The target is the IscU protein from Phytoplasma.

Target sequence: MLEINKLYRDLIIKHYQEPQNWGLSQDPDFINITNKNVSCGDSISLQIKILNSKLIDIKYETQACAICCASASLMSINFKNIEISKILEKINHFLAMINNQMYDETQLDKELLLFKHFINFPGRVTCISLPWKSLQELIKTHNKKSY

Starting minibinder sequence: NTEELKAEIRELLAQARALMAEIRELKAEAGGMTREERRELAILEFLADDLMMALQYPYSDEEYEEAVEELGEMYEEIREEVEELREAVRRNRQ

Computed backbone of the complex, before any changes:
């Protein structure tokens, strides 16, 4: 098996078996969103807590394929205690990468670069994108209300 | 030769998928699958789908030969598990 396929495969399995930050909270200080990918039926319920323009906590639950679940887990560990404007920049670079568009790879952790494998498999890009687009939507909705 | 390797991969994948479907049926008869068992089977299904998609990419013959070997090992593990389940279900029917 190709070495790059082995690394990507192991990353997906690791984050599917041991998802980070999984499990919704009852804390009313979380803002939340629920999104569904109608083409494959994947769904995510995502919660974040924002304090002083920083994402200080993130929780989620998925009903999804292994790829979407792993994408959510990887997303959740990249953004704790990061300014929300910076988070939006990093999301844009990640989404550009998996859609084979120009991006700055120095904005993304090395593990995330393994998702470049999916550029050649466009049916999987929607599964990967769901958590990242959901976070982007949640932050943008929060920013509109915070005036 | 590349097309022969691809055909062998497709055949092994079809056989593995049939065995995975049989695991689901046998486990349903035996009272269902645990959460851990469902996760393990979902991982095998992901691996099968990933390899089927990879057949669209122009790998070398050596890369396809390695894939056939790895898939064969996975298939044998699944087949052994199915045989154990078949025996367990057969004993319970007696």

All structures and outcomes described here were computed, and none has been confirmed by experiment.

## Design 1: A42→L

The predicted consequence of A42→L, in the binder's second helix, was much stronger binding. Alanine already lay against target Y16, and leucine kept that partner, probably covering more of the ring with its longer side chain. Elsewhere, binder Y57, L71 and M74 picked up target M1, L2 and R9, respectively, while binder E63 left target L2 and binder E70 lost its salt bridge to target R9. This design became the incumbent.

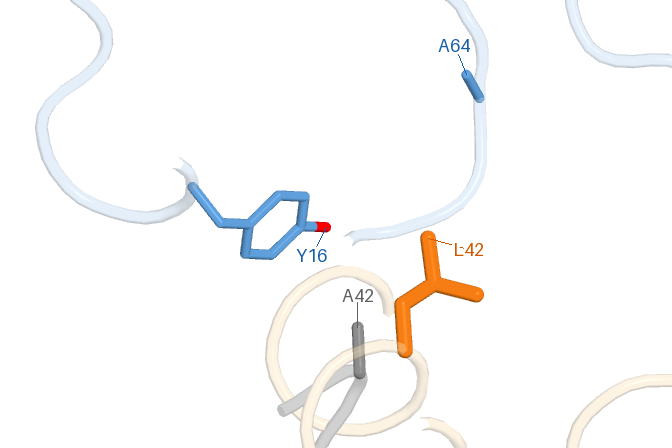
A42→L beside target Y16 and A64, with the old side chain in gray, the new one in orange and target residues in blue. Here and below, any dashes link polar atoms that lie close in one sampled model; a bond that most other predictions lack is treated as absent in the text.

## Design 2: L42→I and D49→H

When L42→I and D49→H were introduced together in helix 2, the modelled complex was far weaker. Isoleucine stayed on target Y16 and reached A66 as the binder shifted. Histidine still lay against target R124, but offered a hydrogen bond where aspartate had made a salt bridge. Losing that charge pair is a plausible cause, although the two changes cannot be separated here. Neither was kept.

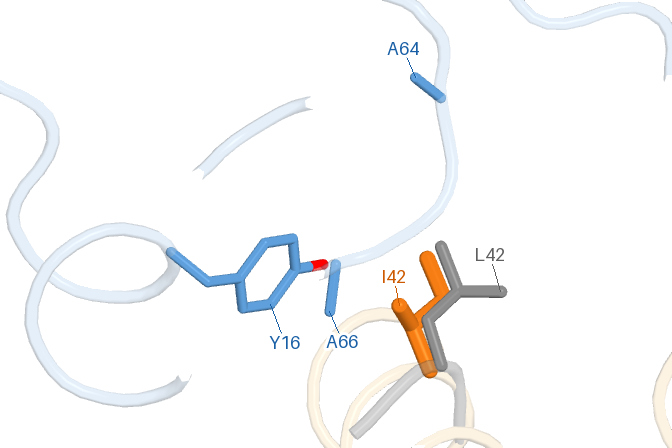
L42→I with target Y16, A64 and A66.

## Design 3: A67→I

For the A67→I variant, in helix 3, predicted affinity declined. Alanine had only grazed target L2, whereas isoleucine packed against it, but binder Y59 and L71 both lost their hold on that same leucine. The bulkier side chain may have crowded out its neighbours. The incumbent kept its alanine.

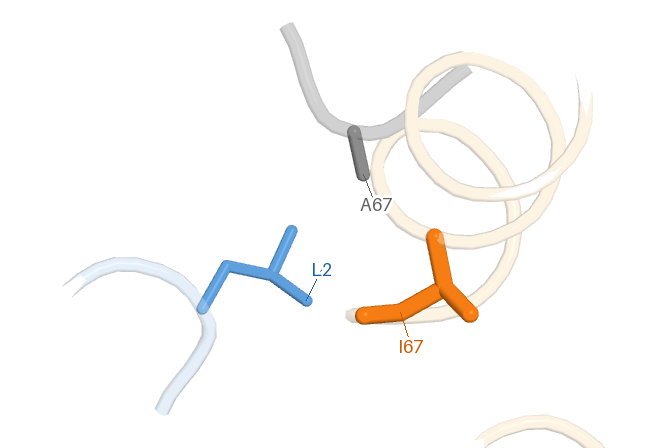
A67→I next to target L2.

## Design 4: F46→Y and Y57→N

Pairing F46→Y in helix 2 with the loop change Y57→N greatly weakened predicted binding. Phenylalanine had nestled among target Y8, R9, I12, I13 and I67; tyrosine exchanged Y8 for target A66. Asparagine gave up the packing on target M1 and merely brushed N5 and F121, and binder L71 came off target L2. A hydroxyl may be costly in so greasy a site, but either change could be responsible, and both were dropped.

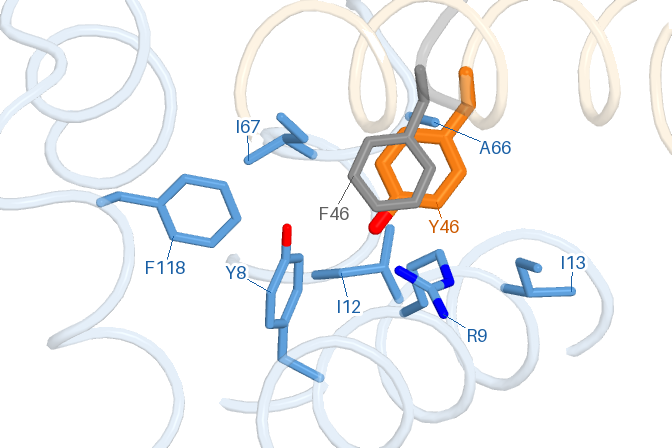
F46→Y among target Y8, R9, I12, I13, A66 and I67.

## Design 5: R39→V

With R39→V in helix 2, the complex was predicted to be weaker. Arginine had hydrogen-bonded to the backbone of target Y16. Valine could only lean on that residue, and binder L71 also lost touch with target L2. A small nonpolar contact apparently did not make up for the polar one, so arginine stayed.

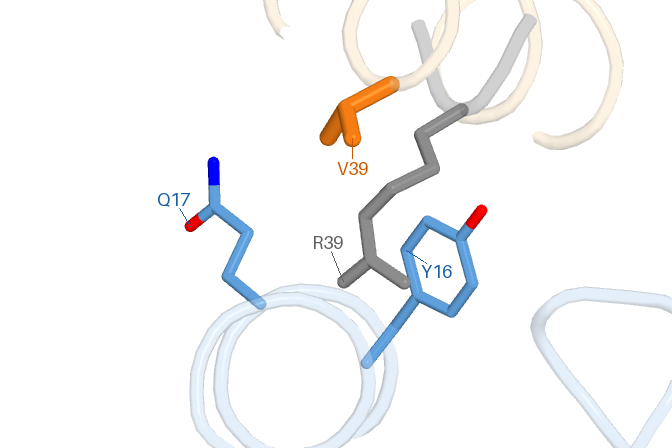
R39→V near target Y16 and Q17.

## Design 6: F46→H

For the F46→H variant, computed affinity fell sharply. The binder could no longer be placed reliably, so there were no new contacts to interpret. Histidine is smaller and more polar than phenylalanine, and presumably a poor match for the surface formed by target Y8, R9, I12, I13 and I67. The incumbent stood.

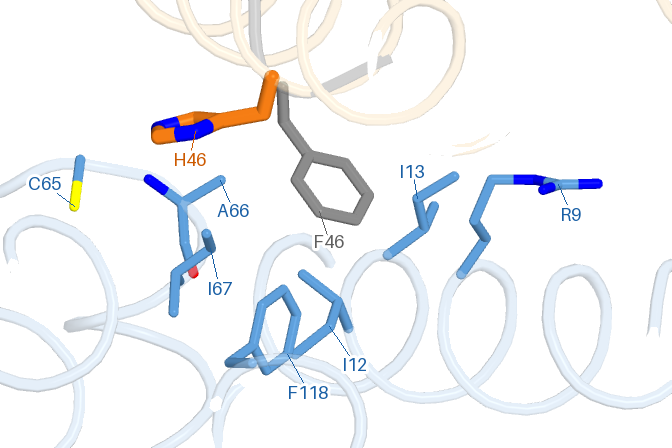
F46→H laid onto the incumbent's pose, with target R9, I12, I13 and I67.

## Design 7: D50→Q

The change D50→Q, in helix 2, strengthened predicted binding. Aspartate had made a hydrogen bond to target Y8 and a salt bridge to R9. Glutamine gave up both, still packed on those residues, and hydrogen-bonded to target N5, while binder F46 added target A66. The longer, neutral amide may fit this spot with a smaller cost for shedding water. Q50 joined L42 in the new incumbent.

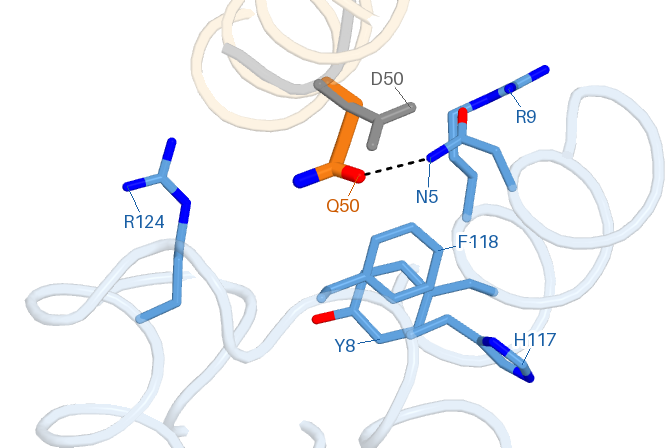
D50→Q with target N5, Y8, R9, F118 and R124.

## Design 8: D49→N

When D49→N was introduced, the predicted complex was much weaker, and its arrangement became uncertain. Aspartate had formed a salt bridge with target R124. Asparagine has nearly the same shape without the charge, which suggests that the charge itself mattered, in keeping with the earlier design containing histidine here. D49 was retained.

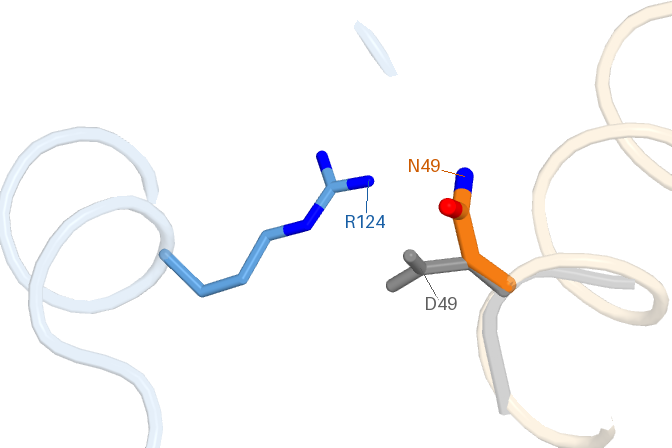
D49→N beside target R124.

## Design 9: R39→V with Q50 in place

For R39→V, now made in the incumbent carrying Q50, predicted affinity dropped steeply. The change again removed the side chain that bonded to the backbone of target Y16, and this time no dependable binding geometry emerged. The contacts do not explain why the penalty was larger. Valine was again discarded.

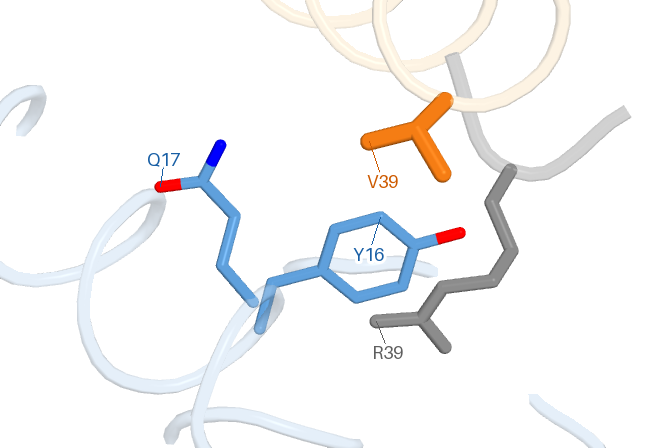
R39→V shown with target Y16 and Q17.

## Design 10: Y59→R

The computed consequence of Y59→R, in the loop between helices 2 and 3, was much weaker binding. Tyrosine had rested on target L2, whereas arginine found no stable partner. The losses extended into helix 2, where binder F46 left target Y8, binder L47 left target R9, and binder Q50 lost its bond to target N5. The ring may have helped seat the binder as a whole, and it was kept.

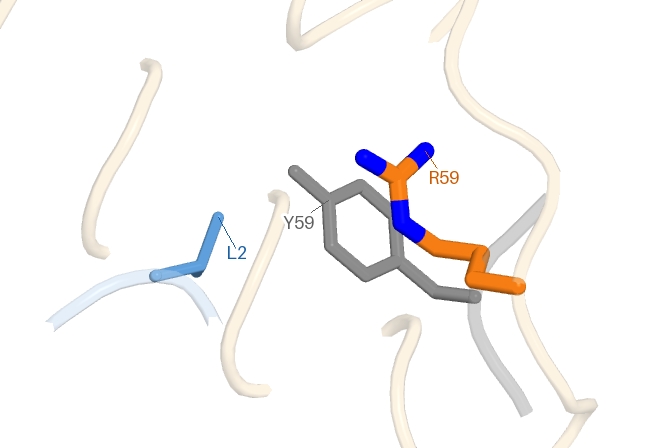
Y59→R near target L2.

## Design 11: Y59→K

With Y59→K, the modelled complex was also far weaker. Lysine made no lasting contact with the target, and binder L47 and Q50 again lost their respective links to target R9 and N5. A flexible, positively charged side chain seems a poor substitute for an aromatic ring beside target L2. The incumbent was unchanged.

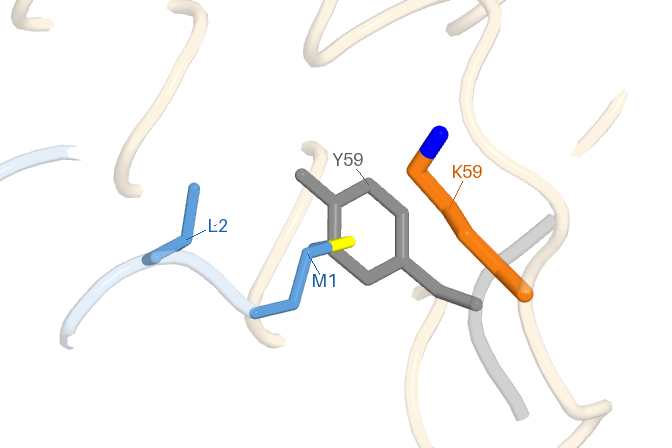
Y59→K near target M1 and L2.

## Design 12: F46→M

For the F46→M variant, expected affinity declined greatly, and the prediction did not settle on a trustworthy complex. Phenylalanine had spanned target Y8, R9, I12, I13, A66 and I67. Methionine is hydrophobic too, so greasiness alone appears insufficient; the site probably favors a broad, rigid, nonpolar ring. F46 stayed.

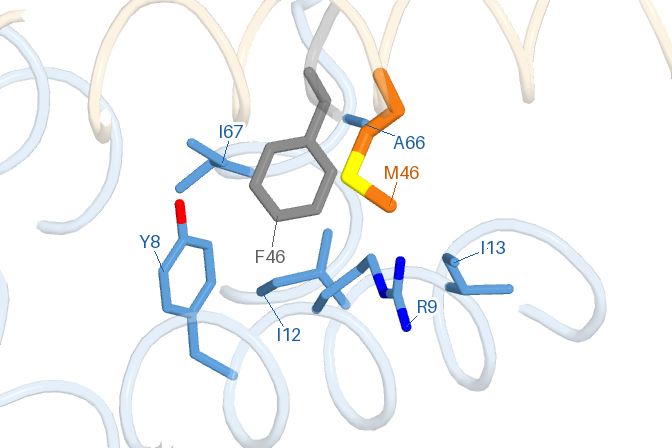
F46→M among target Y8, R9, I12, I13, A66 and I67.

## Design 13: A54→M and A67→V

Together, A54→M in helix 2 and A67→V in helix 3 strengthened predicted binding. Binder A54 had had no consistent partner, but methionine reached target M1, L2 and N5, and valine turned a glancing contact with target L2 into real packing. Binder Q50 gained packing on target F118 and a hydrogen bond to R124, and binder E70 paired with target K6, although binder Y59 left target L2.

Filling space around the target's N-terminus probably helped, but neither change can take the credit alone. Both were carried into the new incumbent.

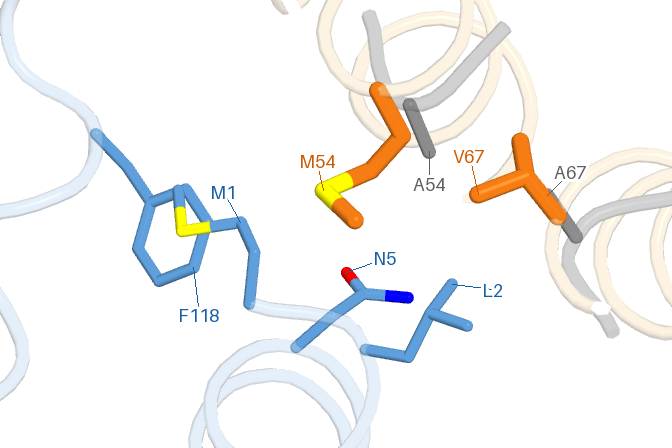
A54→M and A67→V with target M1, L2, N5 and F118.

## Design 14: Q50→M

When Q50→M was introduced, the computed complex was much weaker. Methionine packed on target N5, Y8, R9 and F118, but could not reproduce glutamine's hydrogen bonds to target N5 and R124. Binder M54 also slipped off target M1 and L2, and the salt bridge from binder E70 to target K6 disappeared. With length roughly preserved, the amide looks like the important feature. Glutamine remained.

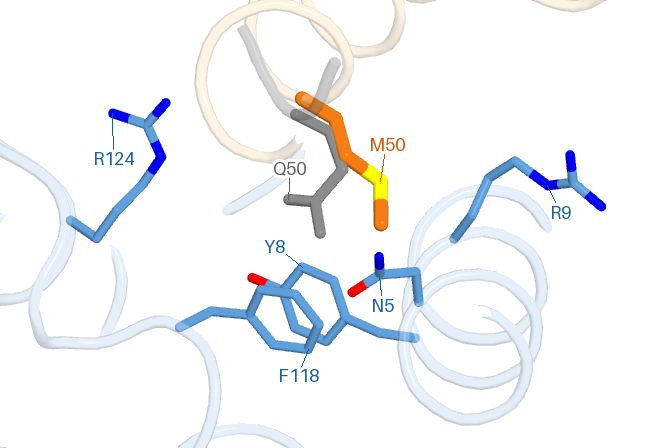
Q50→M with target N5, Y8, R9, F118 and R124.

## Design 15: R39→T and D49→S

For the variant combining R39→T and D49→S, predicted affinity fell a long way, and the binder's placement was unreliable. In the incumbent, binder R39 only skimmed target Y16 and Q17, while binder D49 still held target R124. Removing that salt bridge is the likelier cause, but earlier substitutions at both positions had been costly, so both may have contributed. Neither was adopted.

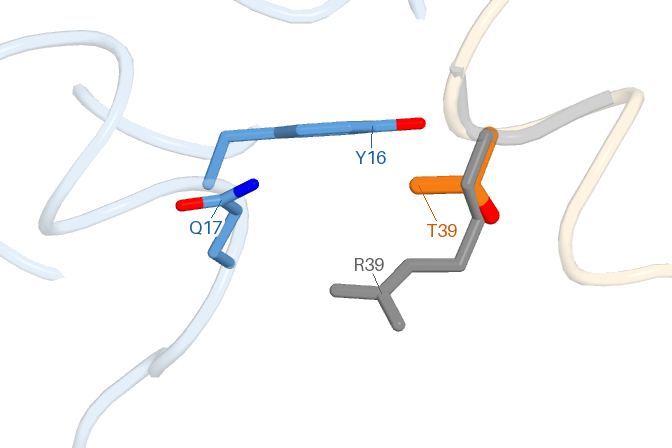
R39→T laid onto the incumbent's pose, beside target Y16 and Q17.

## Design 16: Q50→D

The reversion Q50→D greatly weakened modelled binding. Aspartate recovered its hydrogen bond to target Y8, but lost glutamine's contacts with target N5, R9, F118 and R124. Binder F46 also came off target Y8, and binder M54 off target M1 and L2. The shorter side chain apparently could not bridge the two sides of this site, and Q50 was kept.

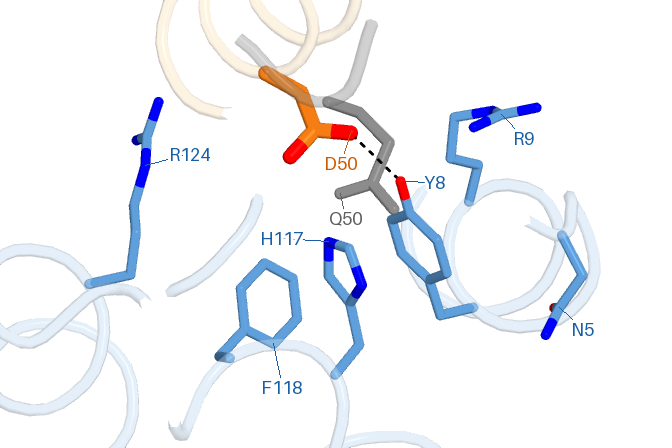
Q50→D amid target N5, Y8, R9, F118 and R124.

## Design 17: M53→E

With M53→E in helix 2, the predicted complex was about as tight as before. Methionine had lain across target F118, F121 and R124; glutamate instead hydrogen-bonded to target N120 and formed a salt bridge with R124. Meanwhile, binder Q50 lost target F118 and R124, and binder E70 lost its pairing with target K6. Gains and losses seem to have cancelled, and the incumbent kept methionine.

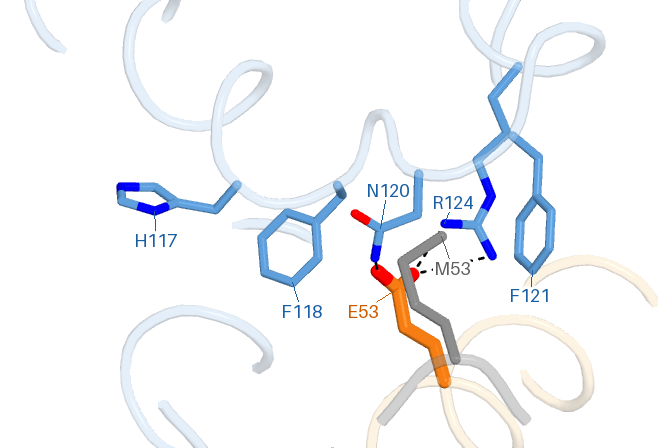
M53→E with target F118, N120, F121 and R124.

## Design 18: L42→K

For the L42→K variant, predicted affinity held roughly steady. Lysine still packed on target Y16 and added a hydrogen bond to the backbone of target A64. Its long hydrocarbon stem can probably stand in for leucine against the ring, so reach may matter more here than a wholly nonpolar side chain. Leucine was retained.

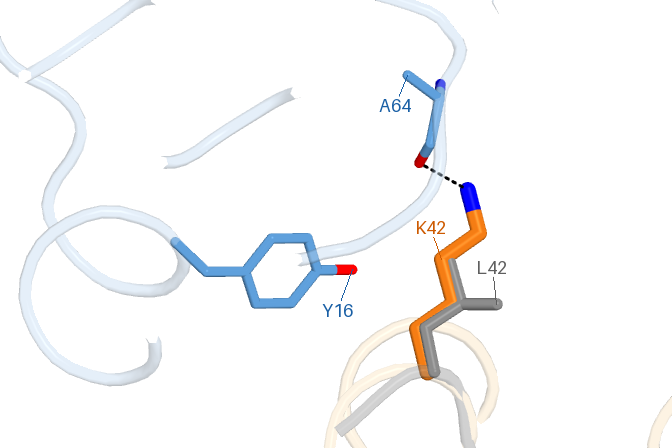
L42→K beside target Y16 and A64.

## The final design

The best design overall was design 13, which carried A42→L, D50→Q, A54→M and A67→V and was predicted to bind far better than the starting minibinder.

Final sequence: NTEELKAEIRELLAQARALMAEIRELKAEAGGMTREERRELLILEFLADQLMMMLQYPYSDEEYEEVVEELGEMYEEIREEVEELREAVRRNRQ

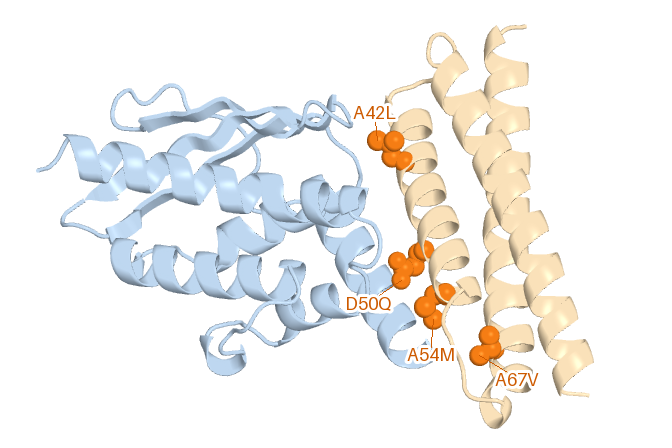
The whole final complex, with the target in pale blue, the binder in pale orange and the side chains that differ from the start as orange spheres.

## What this target wants

The predictions favored an interface carried mainly by the binder's second helix, with three demanding positions. Position 46 preferred phenylalanine against target Y8, R9, I12 and I67. Position 49 preferred a negatively charged aspartate facing target R124. Position 50 preferred glutamine, whose amide could link target N5 and R124.

Around that core, binder I43 and L47 packed on the target's first helix, though neither was varied. Position 42 did well with a side chain long enough to cover target Y16, either leucine or lysine, and position 53 accepted either methionine's packing or glutamate's polar bonds. Binder M54 and V67, tested only as a pair, were favored around the target's N-terminus.

The predictions argued against histidine or methionine at binder position 46, removing the charge at 49, and aspartate or methionine at 50. They also disfavored valine at 39, isoleucine at 67, and a positively charged side chain in place of binder Y59.